# Tuning a helical minibinder against a BP74 N-terminal domain-containing protein

The target was a BP74 N-terminal domain-containing protein, possibly a single domain of it, and the binder was a helical miniprotein of 78 residues. Every structure and outcome here came from prediction, with nothing measured.

Target sequence: MATPTRFAFTQPSSPGTEFIIELTDENTIAHARRILSGEEKNEIHVHGRIIKRTQPYNPRFSFHLDPATIRFFEIAIEVCDANMVYVEDHLDEAGGAFLPGGHWCPWDSKLTREVT

Starting binder: QRERERERYRELMKEEFEKLVEEFKEEIRKNGFDEETIDFLEDLLQSIEEEMENGPNEEVLQFLREFYLRLKEFRRRQ

This is the structural model for those sequences.
């Protein structure tokens, strides 16, 4: 049982835009902190399943990642890789041929900070 | 006649897809990923399988081909 903890990531392909995620798993929160400290250099890519509803902590987007599904991985996977603005613009298509299962794994994502 | 050609093409896509799914599952086991990574890859594969069951789709099949090649490339770098 962990206190929900939020982190921001950016993508070079969407400069100036932050996407906010919420983590609820103690091990995943610790993993995110190791990414930020530079201790973790391999399993650094965000993955989660899209929920098509705005969360107040991520107000720039009409969707968020399901906190229960968020993990960090080290393999590039094209089928779930997409830019955050592109996902927003094509959100009605997500969960079909585009982003099957609502899986989103933005390859160029970089975790930047823990949100207070 | 055109309907027969489309039906045959869909069958060929399904056959290739089934073969790739089996090869993909084998590659997952060979990579030595931790349990969370295996769960993620299998969940994603399951979602892809569900899309192909809704209607064979060349775009989805191409994603699986690329996914499979990516997984093999990752293993070689180990």
């Amino acid at each position: 049982m962990a206190t929900p903890t939020r982190f921001a990531f950016t993508q070079p392909s969407s400069p100036g835009t932050e996407f906010i995620i919420e983590l609820t798993d103690e091990n995943t929160i610790a993993h995110a902190r190791r990414i930020l400290s530079g201790e973790e250099k391999n399993e650094i890519h965000v993955h989660g399943r899209i929920i098509k509803r705005t969360q107040p902590y991520n107000p720039r987007f009409s969707f968020h990642l399901d906190p229960a599904t968020i993990r960090f991985f080290e393999i590039a996977i094209e089928v779930c890789d997409a830019n955050m603005v592109y996902v927003e613009d094509h959100l009605d298509e997500a969960g079909g041929a585009f982003l099957p299962g609502g899986h989103w794994c933005p390859w160029d994502s970089k975790l930047t900070r823990e949100v207070t | 006649q055109r309907e027969r050609e489309r039906e045959r093409y869909r069958e060929l896509m399904k056959e290739e897809f089934e073969k790739l799914v089996e090869e993909f599952k084998e590659e997952i086991r060979k990579n030595g990923f931790d349990e969370e990574t295996i769960d993620f890859l299998e969940d994603l594969l399951q979602s892809i399988e569900e899309e192909m069951e809704n209607g064979p789709n060349e775009e989805v099949l191409q994603f699986l081909r690329e996914f499979y090649l990516r997984l093999k490339e990752f293993r070689r770098r180990q």

The site consisted mostly of loops. The target's Phe73, Ile75, Ile77, Val79 and Pro100 offered a nonpolar surface, with His47 and His103 alongside and the charged Glu43, Arg71, Glu74 and Glu78 nearby. The binder faced it with helices 2 and 3. Each round altered the parent sequence, meaning the best design so far, and was compared with it.

## Round 1

The first replacements were Phe40Leu in helix 2 and Val60Leu in helix 3. Phe40 had rested on target His47, Phe73 and Ile77, and Val60 on target Ala97. The calculation favored the pair, which became the parent sequence. Leu40 met target His47, Arg71, Phe73 and His103, while Leu60 only grazed the target. Leucine may fit among those rings more easily than phenylalanine, though neither replacement was tested alone.

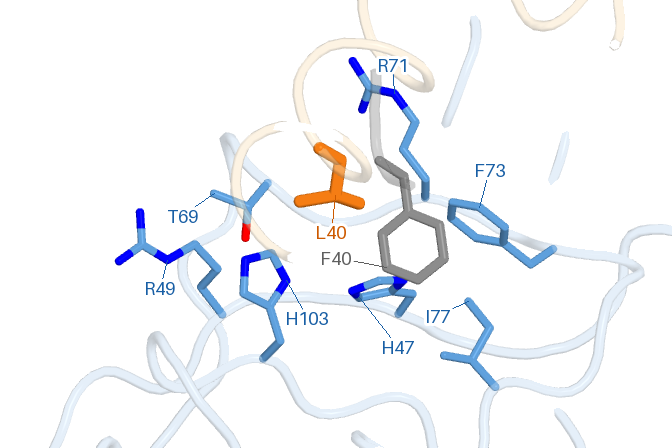
Phe40Leu near target His47, Phe73 and Ile77, with the old side chain gray, the new one orange and target residues blue. Here and below, any dashes link polar atoms that lie close in one sampled model; some don't hold up in repeat predictions, and the text doesn't count them.

## Round 2

Asp43Phe in helix 2 was combined with Leu60Met. Asp43 had formed a salt bridge with target Arg49 and a hydrogen bond with target His103; Leu60 had made only glancing contacts. The variant ranked lower. Phe43 lay against the same two residues without either polar bond, and Met60 touched target Ala97 and Pro100. Nonpolar contact may have been a poor substitute for those bonds.

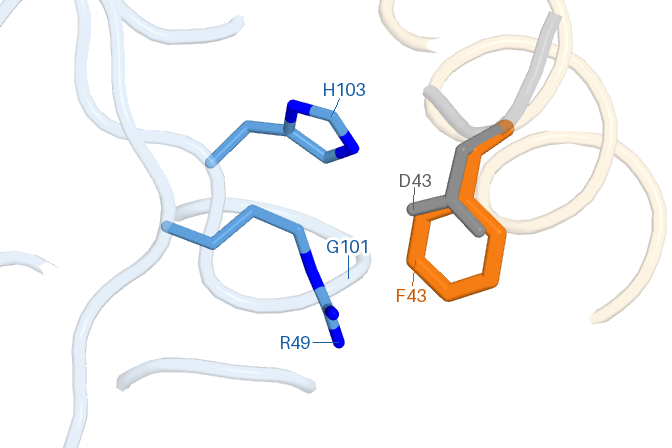
Asp43Phe beside target Arg49 and His103.

## Round 3

Leu40Asp and Asp43Glu altered the leucine against target His47, Arg71, Phe73 and His103, and the aspartate bonded to target Arg49 and His103. Together they were predicted to be harmful. Asp40 retained only target Phe73, and Glu43 kept the salt bridge but lost His103. A short, charged side chain probably covered the patch under position 40 poorly.

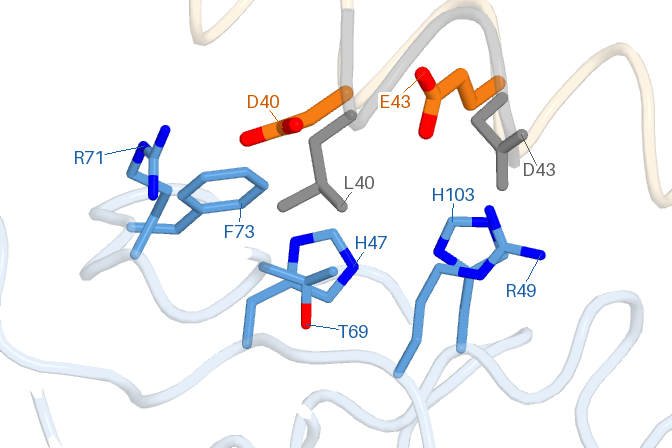
Leu40Asp and Asp43Glu with target His47, Arg49, Phe73 and His103.

## Round 4

Asp34Ser and Glu36Ser lay in the loop before helix 2 and at the start of that helix. Asp34 had no steady target contact, whereas Glu36 had a salt bridge with target Arg71. This design was superior by the score and was carried forward.

Ser34 hydrogen-bonded to target Glu43 and, through its backbone, to target Glu74. Ser36 bonded to the backbone of target Phe72, and binder Thr37 to that of Glu74. Removing two negative charges near the target's glutamates plausibly let this end of the helix settle in.

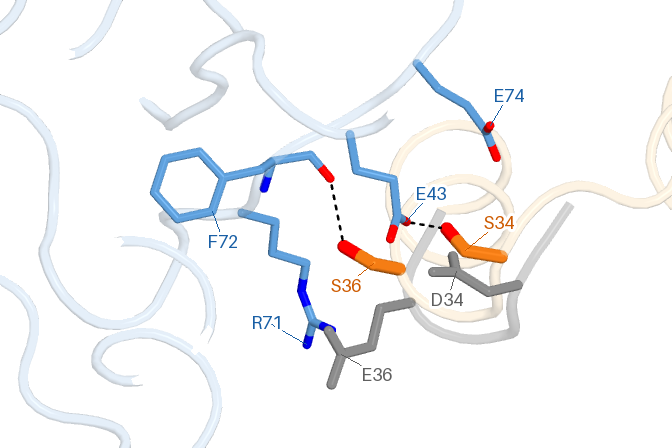
Asp34Ser and Glu36Ser near target Glu43, Arg71, Phe72 and Glu74, with the old binder laid onto the new pose.

## Round 5

Leu40Tyr was paired with Phe63Tyr in helix 3. Leu40 had covered target His47, Phe73 and Ile77, and Phe63 target Ile77 and Val79. The calculation disfavored the result. Tyr40 kept only His47, Tyr63 lay on target Glu78 and Val79, and the three backbone hydrogen bonds from round 4 disappeared. Both positions lost Ile77, suggesting that the bulkier, more polar rings fitted poorly.

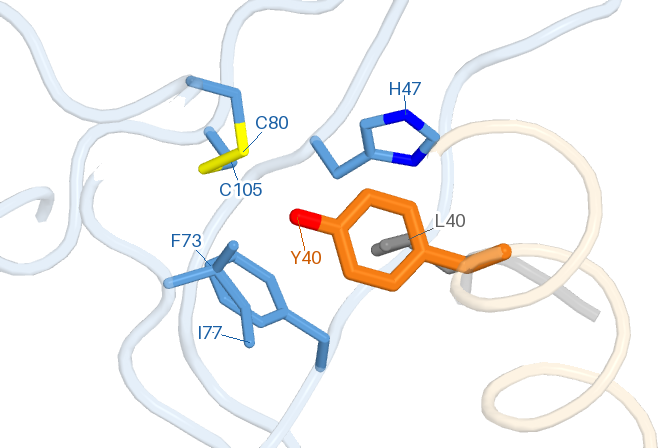
Leu40Tyr with target His47, Phe73 and Ile77.

## Round 6

Next came Leu44Arg in helix 2 and Arg70Tyr in helix 3. Leu44 had sat on target Val79 and His103, and Arg70 had hydrogen-bonded to the backbone of target Ala76. The design ranked far lower. No reliable pose emerged, so new contacts could not be read. Burying a charge on a largely nonpolar surface is a plausible cause, although Tyr70 may have contributed.

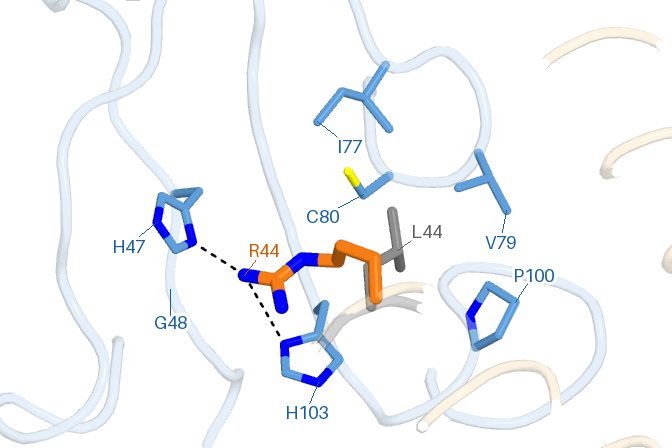
Leu44Arg near target Ile77, Val79 and His103.

## Round 7

Leu44Phe enlarged the residue on target Val79 and His103, while Glu66Lys reversed a helix 3 charge close to target Glu78. The combination was predicted to be very harmful. Phe44 added target Ile77, but Lys66 found no steady partner, and binder Phe33 and Ser34 lost contacts with the target's Glu74–Ile75 stretch. The larger ring may have pushed the helix out of position despite touching more residues.

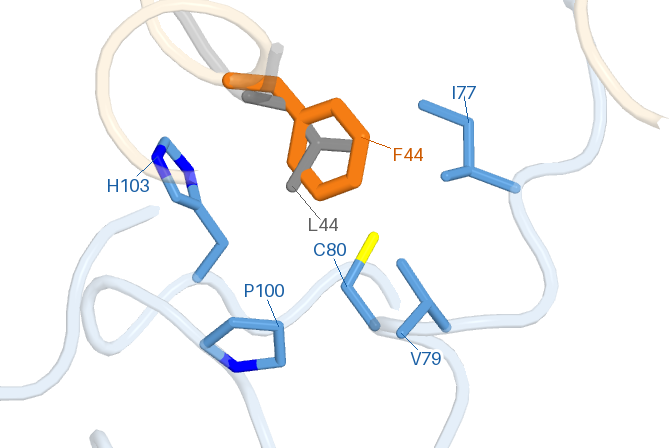
Leu44Phe against target Ile77, Val79 and His103.

## Round 8

Ser47Ala in helix 2 was tried with Glu73Arg in helix 3. Ser47 had hydrogen-bonded to target His103, and Glu73 had no lasting contact. The ranking was about the same, and the parent sequence stayed. Ala47 rested on target Pro100, and Arg73 found no partner. A small nonpolar contact may have offset the missing hydrogen bond.

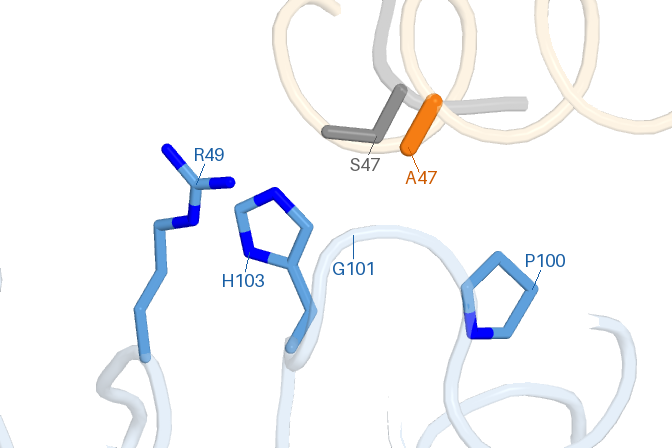
Ser47Ala near target Pro100 and His103.

## Round 9

Ser47Ala returned alongside the loop replacements Phe33Tyr and Ser34Asn. Phe33 had touched target Glu74 and Ile75, Ser34 had bonded to target Glu43 and Glu74, and Ser47 to target His103. The variant was inferior by the score. Ala47 again met Pro100, but Tyr33 kept only Ile75, Asn34 had no steady contact, and binder Ser36 and Thr37 lost their bonds to the target backbone. Given round 8, the loop replacements were the likelier cause.

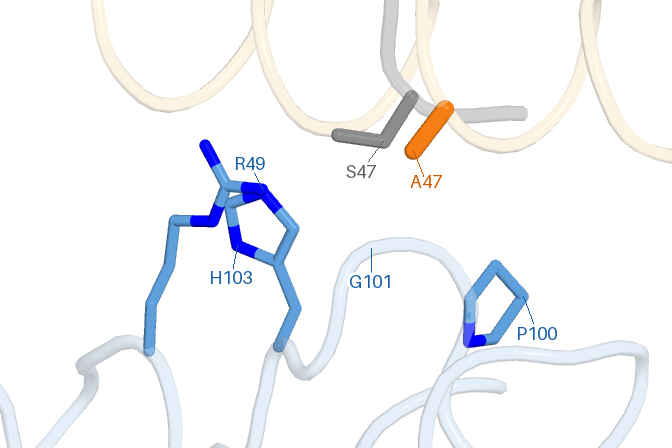
Ser47Ala with target Arg49, Pro100, Gly101 and His103.

## Round 10

Glu73Arg was tested alone, at a binder position without steady target contact. It was predicted to be harmless but no help, and was not kept. Arg73 also had no partner, though binder Asp43 gained a salt bridge with target Arg71. This suggested that both replacements in round 8 had been roughly neutral.

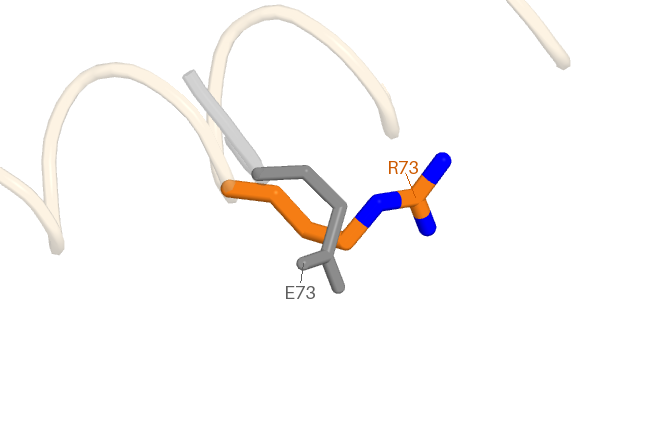
Glu73Arg, with no target residue close enough to be drawn.

## Round 11

Ile48Leu in helix 2 accompanied Phe63Lys and Arg70Gln. The old residues had touched, respectively, target Pro100, target Ile77 and Val79, and the backbone of target Ala76. The trio ranked lower. Leu48 kept Pro100, Lys63 kept only Val79, and Gln70 bonded to the backbone of target Glu78 instead. Trading aromatic cover for a charged chain at 63 was one possible cost.

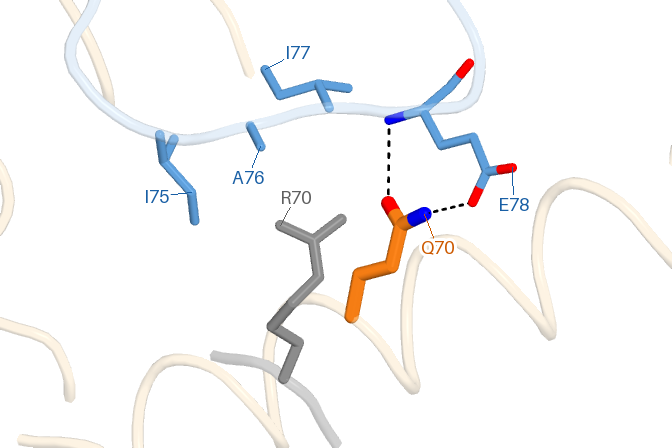
Arg70Gln beside target Ala76, Ile77 and Glu78.

## Round 12

The sole replacement, Phe74Ile, changed a helix 3 residue lying on target Ile75. The calculation favored it, and it entered the parent sequence. Ile74 scarcely reached Ile75, so its own contacts did not explain the gain. Binder Ser34 added a hydrogen bond to target Glu74, and binder Asp43 a salt bridge with target Arg71; less bulk may have allowed better seating elsewhere.

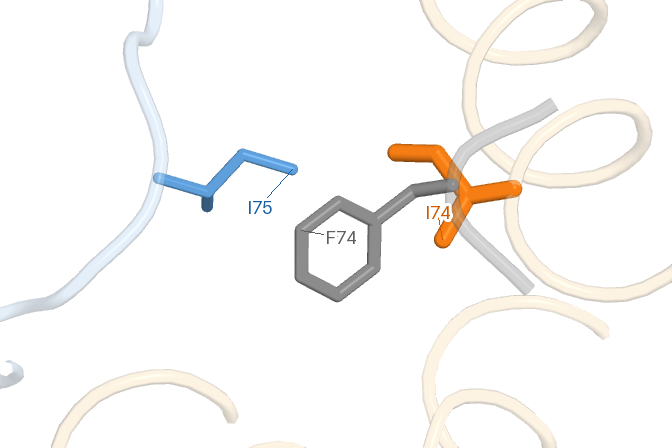
Phe74Ile next to target Ile75.

## Round 13

Leu44Arg, Ile48Leu and Phe63Lys were combined. Leu44 had contacted target Val79 and His103, Ile48 target Pro100, and Phe63 target Ile77, Glu78 and Val79. The design was strongly disfavored by the calculation, and the model could not place it with confidence. The latter two replacements had still allowed a pose in round 11, so suspicion fell on Arg44, shared with round 6.

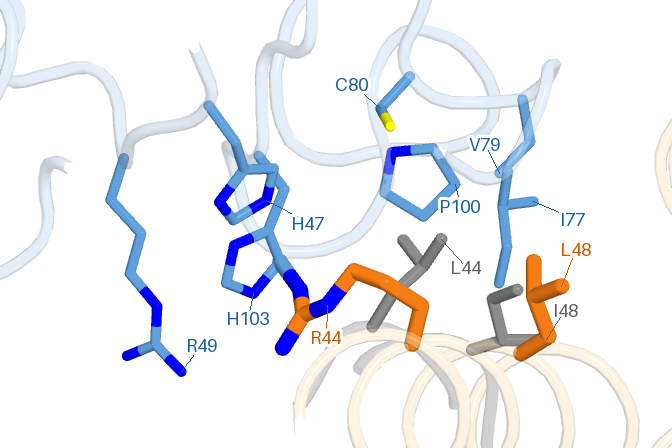
Leu44Arg and Ile48Leu near target Val79, Pro100 and His103.

## Round 14

Leu40Met came with Arg70Ser. Leu40 had lain on target His47, Arg71, Phe73 and Ile77; Arg70 had bonded to the backbone of target Ala76 and formed a salt bridge with target Glu78. The pair was far inferior by the score. Met40 kept most contacts, but Ser70 had none that lasted, and binder Ser34 and Ser36 lost backbone hydrogen bonds. Serine was probably too short to do the arginine's job, though methionine may share the blame.

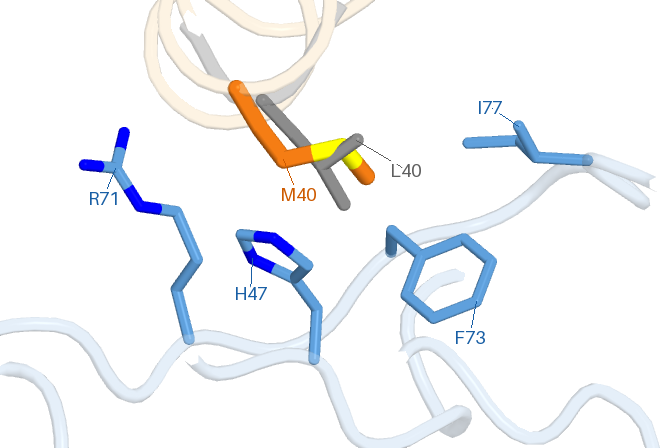
Leu40Met among target His47, Arg71, Phe73 and Ile77.

## Round 15

Phe33Leu was joined with Ser47Ala. Phe33 had rested on target Glu74 and Ile75, and Ser47 had bonded to target His103. The pair was predicted to be helpful, and both were retained. Leu33 touched only Glu74, and Ala47 met target Pro100. The earlier neutrality of Ala47 hinted at a role for Leu33, but the contacts offered no clear explanation.

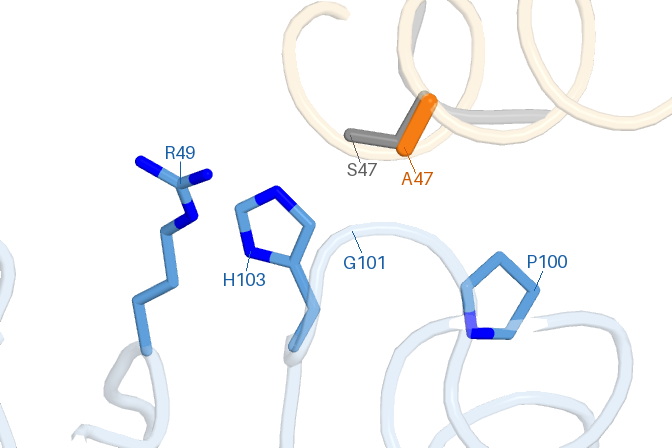
Ser47Ala shown with target Pro100, Gly101 and His103.

## Round 16

Val21Ala in helix 1 was combined with Ser36Asn and Asp43Gln. Val21 had no steady target contact, Ser36 had bonded to the backbone of target Phe72, and Asp43 had paired with target Arg71. The design ranked higher and became the parent sequence.

Asn36 kept the Phe72 bond, added one to target Glu43 and touched target Arg71. Gln43 lay on target His103 with no salt bridge, and Ala21 made no steady contact. The amide at 36 may have extended the polar network, although no replacement was isolated.

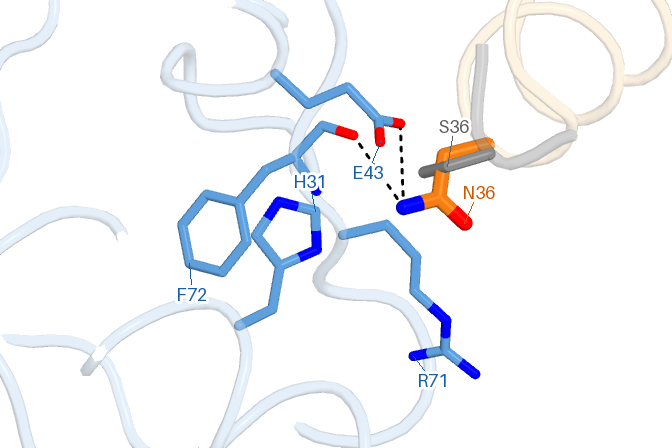
Ser36Asn with target Glu43, Arg71 and Phe72.

## Round 17

The replacements were Leu40Arg, Ala47Val and Ile74Phe. Leu40 had covered target His47, Phe73 and Ile77, Ala47 had touched target Pro100, and Ile74 had brushed target Ile75. The variant ranked much lower. Arg40 bonded to the backbone of target Thr69 but lost Ile77 and sat near the like-charged target Arg71. Val47 added target His103, Phe74 lay on target Glu74 and Ile75, and binder Thr37 lost its hydrogen bonds to Glu74. Charge repulsion and the reversal of round 12 probably both contributed.

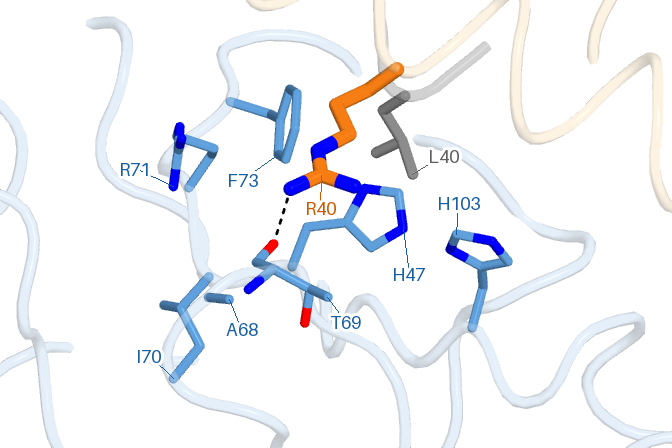
Leu40Arg near target His47, Thr69, Arg71 and Phe73.

## The best design

Round 16 gave the best design, which ranked far above the start and had a confidently predicted interface. It carried Val21Ala, Phe33Leu, Asp34Ser, Glu36Asn, Phe40Leu, Asp43Gln, Ser47Ala, Val60Leu and Phe74Ile.

Final binder: QRERERERYRELMKEEFEKLAEEFKEEIRKNGLSENTIDLLEQLLQAIEEEMENGPNEELLQFLREFYLRLKEIRRRQ

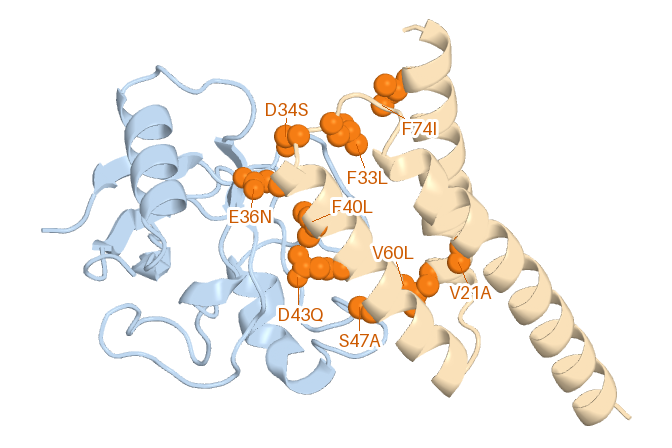
The final complex, with the target pale blue, the binder pale orange and side chains that differ from the start as orange spheres.

## What the predictions favor

The predictions favored a nonpolar center, with leucine at binder position 40 over target His47, Phe73 and Ile77, and at 44 over target Ile77, Val79, Cys80 and His103. Binder Ala47 and Ile48 covered target Pro100, while Phe63 and Phe67 lay along the target's Ile75–Val79 loop.

At the edge, they favored small, neutral hydrogen-bonding residues: binder Ser34, Asn36 and Thr37, facing target Glu43, Glu74 and the Phe72 backbone. Binder Arg70 reached the backbone of target Ala76, and every design replacing it ranked lower. Isoleucine was preferred to phenylalanine at binder position 74, while the charge at 73 mattered little.

The calculations argued against charges at binder positions 40, 44 and 63, aromatic rings at 40 and 44, and changes that broke the edge hydrogen bonds. Most of these lessons came from combined replacements, so they are less certain for any single residue.